# Redesigning an antibody Fv against a gammaproteobacterial regulatory protein

The target was a regulatory protein from Gammaproteobacteria, possibly a single domain of it.

Target sequence: MENLKHIIDSLGAAKVADLCGLSVRAVYKWRTSNSLPRTEYTGETRYSEILSQALEGSVSAEEIRHFSKPIKSGSAIIA

Starting Fv, numbered sequentially along each chain: VH: QVQLQESGPGLVKPSETLSLTCAVSGHSISSGYLWGWIRQPPGRGLEWIGSIYYTGNTPTNPSLKSRATISVDTSKNQFSLKLNSVTAADTAVYYCAREDLLREAVDYWGQGTLVTVSS VL: DIQLTQSPSFLSASVGDRVTIICRASQGSDDPVAWYQQKPGKAPKLLIYANDILESGVPSRFSGSGSGTEFTLTISSLQPEDFATYYCQQDTDDGLTFGQGTKVEIK

Folding the sequences together gives this model.
Amino acid sequence: MENLKHIIDSLGAAKVADLCGLSVRAVYKWRTSNSLPRTEYTGETRYSEILSQALEGSVSAEEIRHFSKPIKSGSAIIA
Amino acid sequence: QVQLQESGPGLVKPSETLSLTCAVSGHSISSGYLWGWIRQPPGRGLEWIGSIYYTGNTPTNPSLKSRATISVDTSKNQFSLKLNSVTAADTAVYYCAREDLLREAVDYWGQGTLVTVSS
Amino acid sequence: DIQLTQSPSFLSASVGDRVTIICRASQGSDDPVAWYQQKPGKAPKLLIYANDILESGVPSRFSGSGSGTEFTLTISSLQPEDFATYYCQQDTDDGLTFGQGTKVEIK
């Protein structure tokens, strides 16, 4: 059961924020949505590589991007 | 239904600490929401102060980070604000708030409490 | 550090008018905008989130649009109960930021 929530909980939100150069609030958005931002999928950011390195490669960056893909805009509303 | 209610002294002297508590009913504070403080000086706009996740992490407005402390008491279903070294510029209506990170918005507000900083 | 600037800051309109309020972000981003209505002596009330999604219970005369740096709130037919101040808001990496507000008076 790999997912972004588990990764963030395992590393700790404060550590993820520090490693990625983000606020803790931004990392809580990722945890809540279980997704990385659109910029990760355009190649503008490399957060999945940073997370993979922090996990010492136990989950690859490609795997992290795969299961962290955001739901389409408009369908991200919780039912 | 979710309700948020601010409490605390309405008058604080300059240089002292402003202290407020928000009681949350109808929902557990140990949820996936952030719990925040937003203030509004009389006749002015809204300013986010900071928030707390129930695990203790407190994202805070950079302009207030040196003076603001936000804490949570999950056993009482409450969260609190302390703002140190207040001046007249800190006079405002203070709102507690529930921040929904999926909608990226505040969906519940307290009724607000006026805190006046005056000698 | 993203700043939101609303225009106009103040407007006067008649019942039935179409009202448009603009919120402009100092930097473009994928961060969505929320809109709030605040009546005197009351807490703000969420109207719209995610740029254009109406909060439950909000009348359909309210609508939102925009992306990037410019966002709009539209009231298609102004009603007497719409006399209020309106705020836009983004949820940024540094937290919530609010526009300075637009006060709508009914003429």
């Amino acid at each position: 059961m790999e997912n972004l929530k588990h990764i963030i909980d395992s590393l700790g939100a404060a550590k993820v924020a520090d490693l990625c150069g983000l606020s803790v609030r931004a990392v809580y958005k990722w945890r809540t949505s279980n997704s990385l931002p659109r910029t990760e999928y355009t190649g503008e950011t490399r957060y999945s590589e940073i997370l993979s390195q922090a996990l010492e490669g136990s989950v690859s960056a490609e795997e992290i991007r795969h299961f962290s893909k955001p739901i389409k805009s408009g369908s991200a509303i919780i039912a | 239904q979710v309700q948020l209610q601010e409490s605390g002294p309405g008058l604080v002297k300059p240089s002292e600490t402003l202290s407020l508590t928000c009681a949350v009913s109808g929902h557990s504070i140990s949820s996936g929401y952030l719990w925040g403080w937003i203030r509004q000086p009389p006749g002015r706009g809204l300013e986010w102060i900071g928030s707390i996740y129930y695990t203790g992490n407190t994202p805070t407005n950079p302009s207030l980070k040196s003076r603001a402390t936000i804490s949570v008491d999950t056993s009482k279903n409450q969260f609190s604000l302390k703002l140190n070294s207040v001046t007249a510029a800190d006079t405002a209506v203070y709102y507690c708030a529930r921040e929904d990170l999926l909608r990226e918005a505040v969906d519940y507000w307290g009724q607000g409490t006026l805190v006046t900083v005056s000698s | 550090d993203i700043q939101l600037t609303q225009s106009p800051s103040f407007l006067s309109a008649s019942v039935g008018d179409r009202v448009t309020i603009i919120c402009r972000a100092s930097q473009g981003s994928d961060d969505p905008v929320a809109w709030y209505q605040q009546k005197p002596g009351k807490a703000p009330k969420l109207l719209i989130y995610a740029n254009d999604i109406l909060e439950s219970g909000v009348p359909s005369r309210f609508s939102g649009s925009g992306s990037g740096t410019e966002f709009t709130l539209t009231i298609s037919s102004l009603q007497p109960e719409d006399f209020a101040t309106y705020y836009c808001q983004q949820d940024t990496d540094d937290g919530l930021t609010f526009g300075q507000g637009t006060k709508v008076e009914i003429k």

All structures and changes in binding described here were computed, and none was measured.

## Round 1: Heavy-chain position 57

Changing heavy-chain N to H at position 57 likely disfavored complex formation. This put an imidazole ring in place of a small amide in CDR-H2. Neither version had a reliable placement on the target, so no contact could explain the result. The starting design remained the template, the best design so far and the basis for the next change.

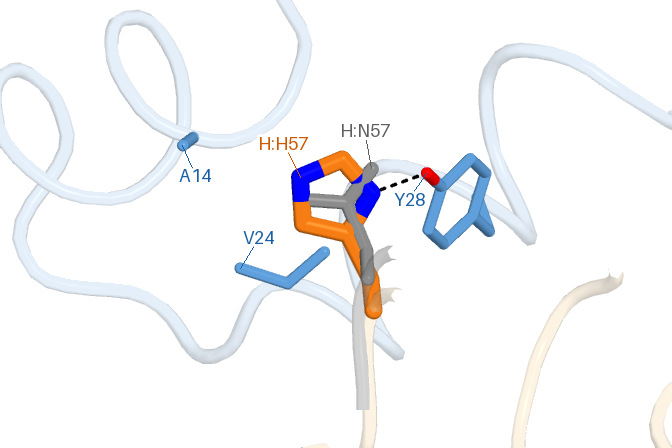
Heavy-chain N to H at position 57 with target A14, V24 and Y28, showing the old side chain in gray, the new one in orange and target residues in blue. Here and below, any dashes link polar atoms that lie close in one sampled model; the description keeps to bonds found in a majority of the models.

## Round 2: Heavy-chain positions 101 and 102

Computationally, the binder carrying heavy-chain L to I at position 101 and L to V at position 102 bound less favorably than the template. Both CDR-H3 residues stayed hydrophobic but became branched nearer the backbone. With the docking uncertain, the cause was unclear, and the pair was dropped.

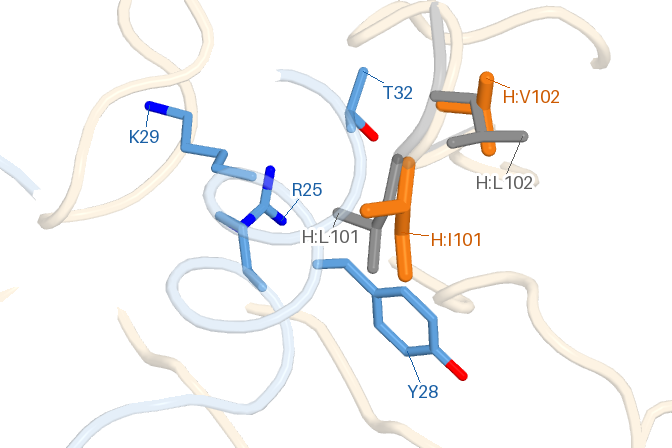
Heavy-chain L to I at position 101 and L to V at position 102 with target R25, Y28, K29 and T32, the old binder overlaid on the new pose.

## Round 3: Heavy-chain position 57 and light-chain position 49

As far as predicted binding went, heavy-chain N to F at position 57 with light-chain Y to E at position 49 was neutral. CDR-H2 gained an aromatic ring while the light-chain framework traded one for an acid. No trustworthy interface emerged, and the template stood.

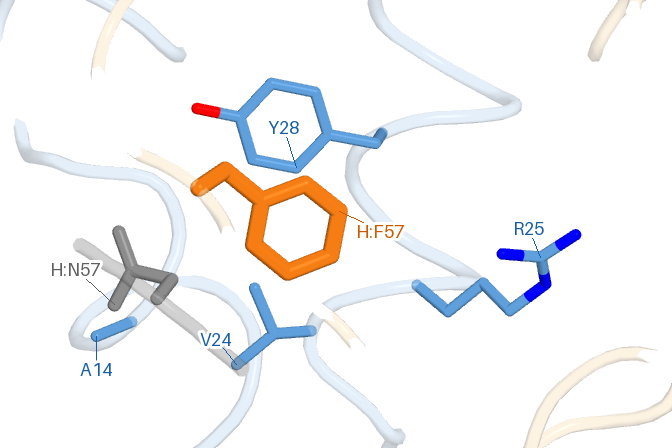
Heavy-chain N to F at position 57 with target A14, V24, R25 and Y28.

## Round 4: Light-chain position 96

With light-chain L to Y at position 96, predicted binding came out weaker than for the template. Tyrosine added bulk and a hydroxyl to CDR-L3, but the model was too uncertain to show why that mattered. Leucine stayed.

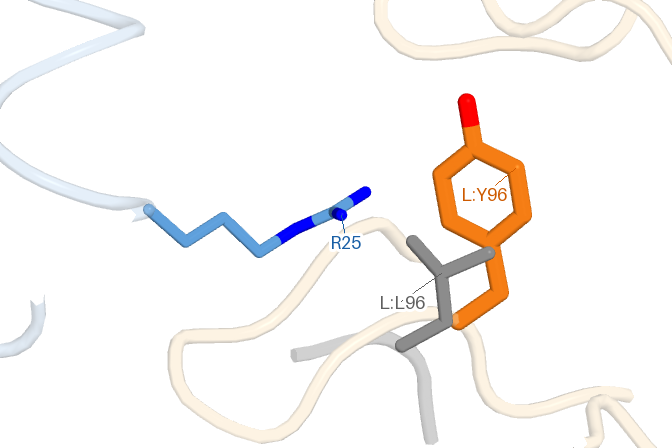
Light-chain L to Y at position 96 with target R25.

## Round 5: Light-chain positions 49 and 95

I'd call light-chain Y to F at position 49 with G to I at position 95 a loser for predicted binding. The first removed a framework hydroxyl, and the second put a branched side chain on a flexible CDR-L3 position. The binding mode remained unresolved, neither change could be blamed alone, and both were discarded.

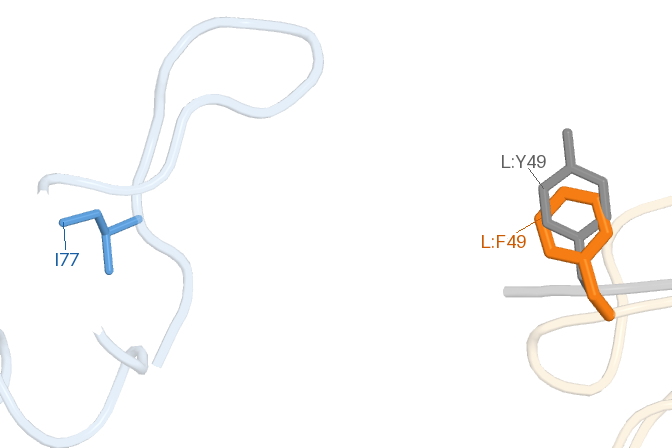
Light-chain Y to F at position 49 with target I77.

## Round 6: Light-chain position 96

Light-chain L to S at position 96 likely disfavored complex formation and was not kept. Small serine and large tyrosine had now both fared worse than leucine. That hinted at a preference for a medium-sized hydrophobic residue, though there were no dependable contacts to support it.

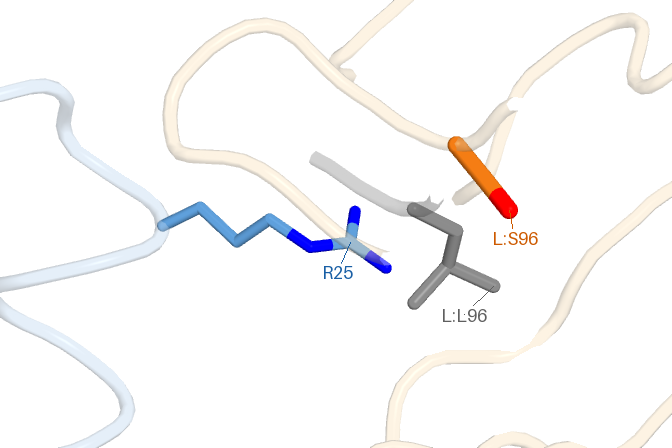
Light-chain L to S at position 96 with target R25.

## Round 7: Light-chain position 30

Computationally, the binder carrying light-chain D to R at position 30 bound less well than the template. The change reversed a charge in CDR-L1, but without a settled pose it could not be tied to any target residue. Aspartate was retained.

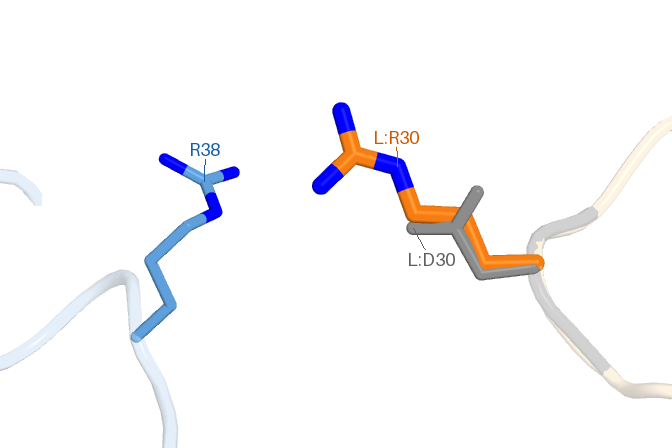
Light-chain D to R at position 30 with target R38, the old binder overlaid on the new pose.

## Round 8: Heavy-chain position 104 and light-chain position 94

For modelled binding, heavy-chain E to D at position 104 with light-chain D to K at position 94 was neutral. One shortened a CDR-H3 acid, and the other reversed a CDR-L3 charge. The docking stayed ambiguous, and neither was adopted.

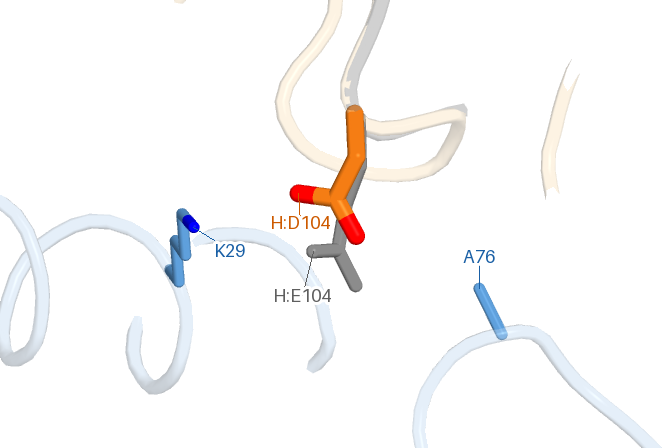
Heavy-chain E to D at position 104 with target K29 and A76.

## Round 9: Heavy-chain position 55 and light-chain position 49

With heavy-chain T to V at position 55 and light-chain Y to W at position 49, predicted binding came out about equal to the template's. Valine replaced a CDR-H2 hydroxyl with a methyl, and tryptophan enlarged the framework ring. The Fv still lacked a convincing placement, and the template was unchanged.

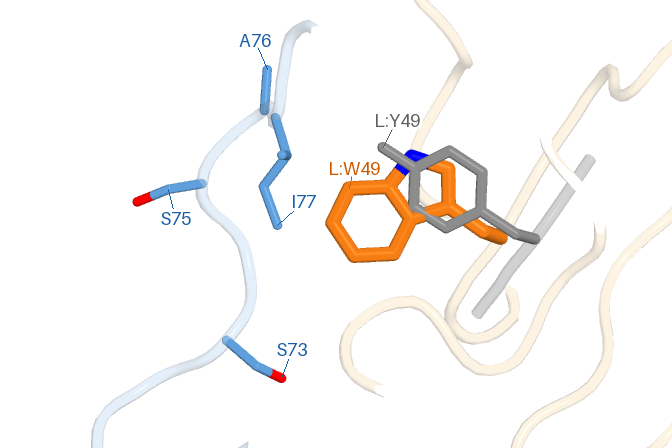
Light-chain Y to W at position 49 with target S73, S75, A76 and I77.

## Round 10: Light-chain position 95

I'd call light-chain G to S at position 95 neutral for predicted binding. A small polar side chain seemed tolerated in this part of CDR-L3, but it brought no defined interface and was not carried forward.

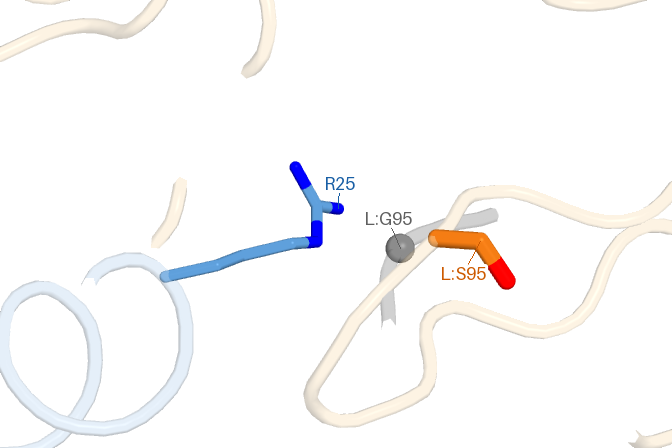
Light-chain G to S at position 95 with target R25.

## Round 11: Heavy-chain position 102

Heavy-chain L to E at position 102 likely favored complex formation. With leucine at this CDR-H3 position, the Fv had no credible pose. With glutamate it had one, in which E102 formed a salt bridge with R31 on a target helix.

Neither leucine nor the valine tried in round 2 could pair with arginine's positive charge, so the carboxylate plausibly helped fix the binder's orientation. This design became the template.

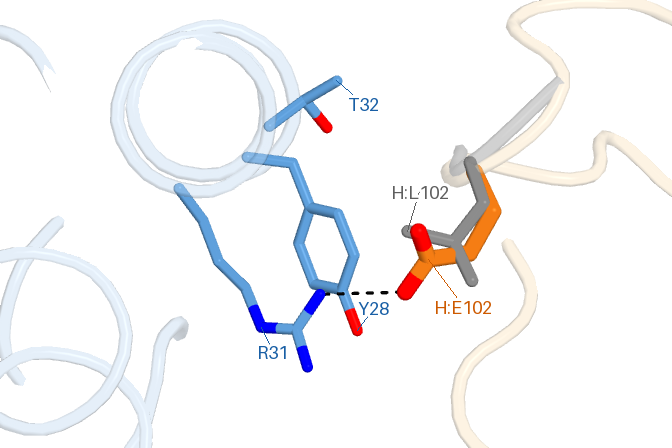
Heavy-chain L to E at position 102 with target Y28, R31 and T32, the old binder overlaid on the new pose.

## Round 12: Heavy-chain positions 57 and 59

Computationally, the binder carrying heavy-chain N to H at position 57 and P to D at position 59 bound far more favorably than the template. In CDR-H2, N57 had rested against target V24 and hydrogen-bonded to its backbone. H57 gave up that bond but lay against target A14, D18 and V24 and hydrogen-bonded to D18. P59 had only grazed target R25, whereas D59 formed a salt bridge with it. Heavy-chain Y53 also gained packing and a hydrogen bond with target Y28, while heavy-chain L101 lost its packing against R25.

Histidine's ring could suit a patch that mixes small hydrophobic residues with an acid, and aspartate complements arginine. Yet the same histidine had been unfavorable in round 1, without D59 or E102, so any benefit from it apparently depended on context. The gain belonged to the pair, and both entered the template.

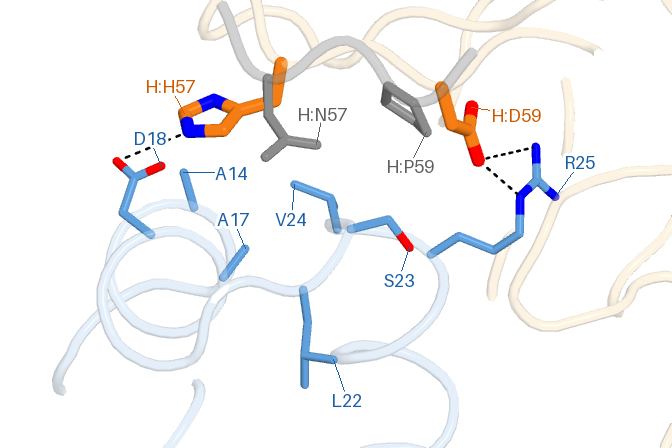
Heavy-chain N to H at position 57 and P to D at position 59 with target residues including A14, D18, V24 and R25.

## Round 13: Light-chain position 31

As far as predicted binding went, light-chain D to Y at position 31 was detrimental. In CDR-L1, D31 had formed a salt bridge with target K29, which tyrosine merely brushed. The binder shifted, and heavy-chain Y53 lost its packing on target A14 and V24 and its hydrogen bond to Y28.

New packing by heavy-chain D59 on target R25, and by heavy-chain L101 on target K29 and T32, evidently did not compensate. The charge pair may have helped hold the wider interface in register, and D31 stayed.

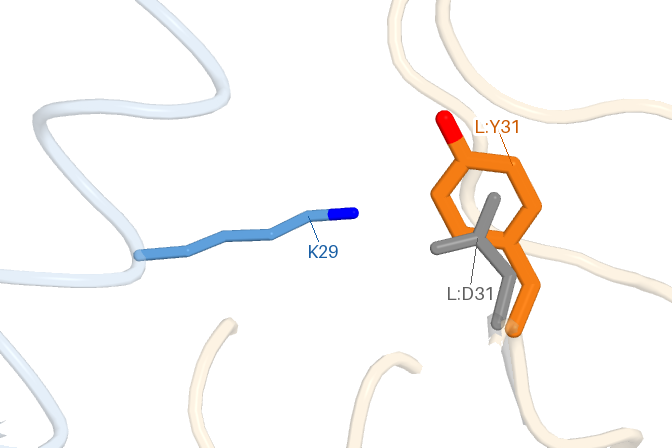
Light-chain D to Y at position 31 with target K29, the old binder overlaid on the new pose.

## Round 14: Heavy-chain position 34

With heavy-chain L to M at position 34, predicted binding came out weaker than for the template. In CDR-H1, L34 had packed against target R25, but methionine only skimmed R25 and Y28. The pose moved, costing heavy-chain S51 its hydrogen bond to R25 and heavy-chain Y53 its packing on target A14 and V24.

In exchange, heavy-chain T55 hydrogen-bonded to Y28, H57 packed on Y28 and D59 packed on R25. Leucine's compact, branched shape probably supported the arginine better than flexible methionine did, and it was retained.

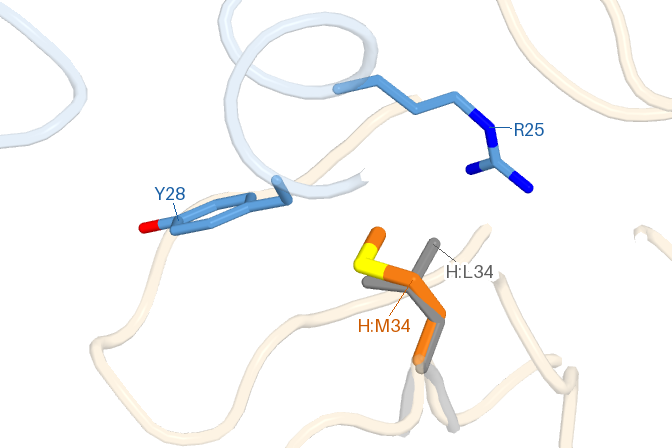
Heavy-chain L to M at position 34 with target R25 and Y28, the old binder overlaid on the new pose.

## Round 15: Light-chain position 91

I'd call light-chain D to S at position 91 a winner for predicted binding. In CDR-L3, D91 had made salt bridges with target R25 and K29, plus a backbone hydrogen bond to K29. Serine kept only the backbone bond. Elsewhere, backbone hydrogen bonds appeared from heavy-chain G32 to target Y28 and from light-chain D93 to target S23, and heavy-chain L101 regained its packing on R25.

The lost salt bridges may have been dispensable because other binder acids also served R25 and K29. Burying a carboxylate costs hydration, so a small neutral residue might have let the surfaces settle together more easily. S91 joined the template.

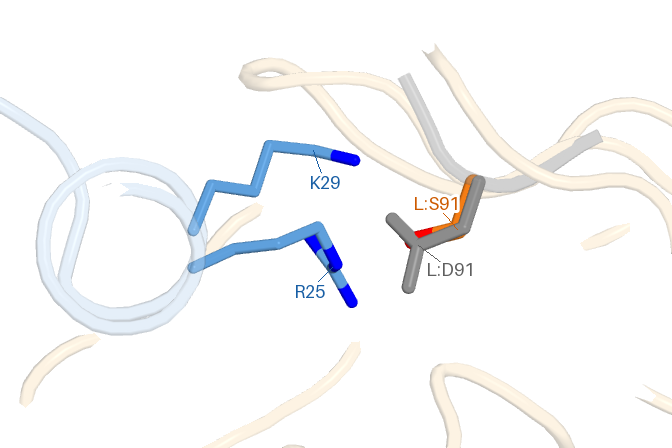
Light-chain D to S at position 91 with target R25 and K29.

## Round 16: Heavy-chain position 59

Heavy-chain D to N at position 59 likely disfavored complex formation. The salt bridge with target R25 became a hydrogen bond, and heavy-chain G32 lost its backbone bond to target Y28. Asparagine is nearly the same size as aspartate, so the result suggested that charge mattered here, consistent with round 12. D59 stayed.

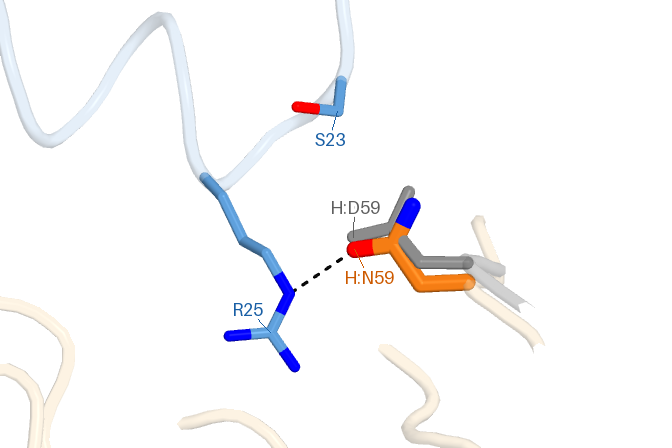
Heavy-chain D to N at position 59 with target S23 and R25.

## Round 17: Heavy-chain position 31

Computationally, the binder carrying heavy-chain S to E at position 31 bound comparably to the template. Both residues made only glancing contact with target Y28 from CDR-H1. The added acid found no charged partner, which probably explained the lack of effect, and it was not adopted.

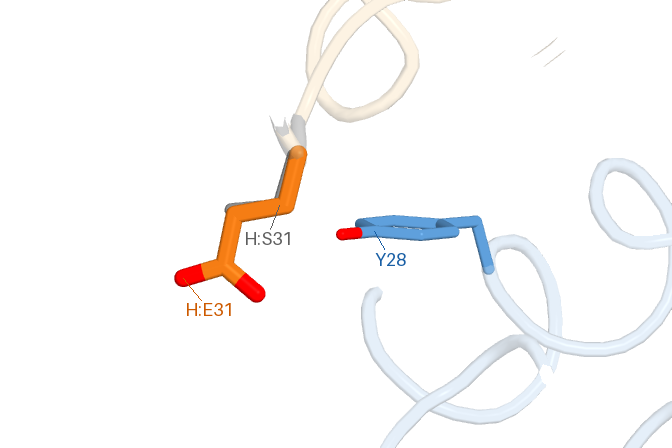
Heavy-chain S to E at position 31 with target Y28.

## The final design and what the target wants

The best design was the template from round 15. It carried heavy-chain N to H at position 57, P to D at position 59 and L to E at position 102, plus light-chain D to S at position 91. It was predicted to bind far better than the starting Fv, through a confidently modelled interface.

Final sequence: VH: QVQLQESGPGLVKPSETLSLTCAVSGHSISSGYLWGWIRQPPGRGLEWIGSIYYTGHTDTNPSLKSRATISVDTSKNQFSLKLNSVTAADTAVYYCAREDLEREAVDYWGQGTLVTVSS VL: DIQLTQSPSFLSASVGDRVTIICRASQGSDDPVAWYQQKPGKAPKLLIYANDILESGVPSRFSGSGSGTEFTLTISSLQPEDFATYYCQQSTDDGLTFGQGTKVEIK

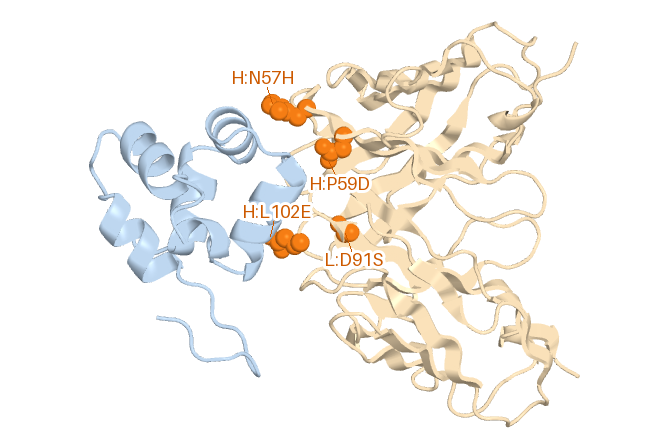
The whole final complex, with the target in pale blue, the binder in pale orange and side chains that differ from the start as orange spheres.

The predictions favored well-placed acids facing the target's basic helical surface. Heavy-chain D59 and E99 paired with target R25, heavy-chain E104 and light-chain D31 with K29, and heavy-chain E102 with R31. E99 was never varied and E104 was never changed alone, so their roles rested on the modelled contacts.

Around these charges, the models favored close packing. Heavy-chain L34 and L101 lay against target R25, with L101 also meeting Y28. Heavy-chain Y53, T55 and H57 covered the patch around target A14, where the polar rings of Y53 and H57 could both pack and hydrogen-bond, to Y28 and D18 respectively. Backbone bonds from heavy-chain G32 and light-chain S91 and D93 completed the interface.

The predictions argued against removing the charge at heavy-chain position 59, or placing tyrosine at light-chain position 31 or methionine at heavy-chain position 34. They also argued against adding acids indiscriminately: an extra one at heavy-chain position 31 brought no gain, and light-chain position 91 did better with small, neutral serine.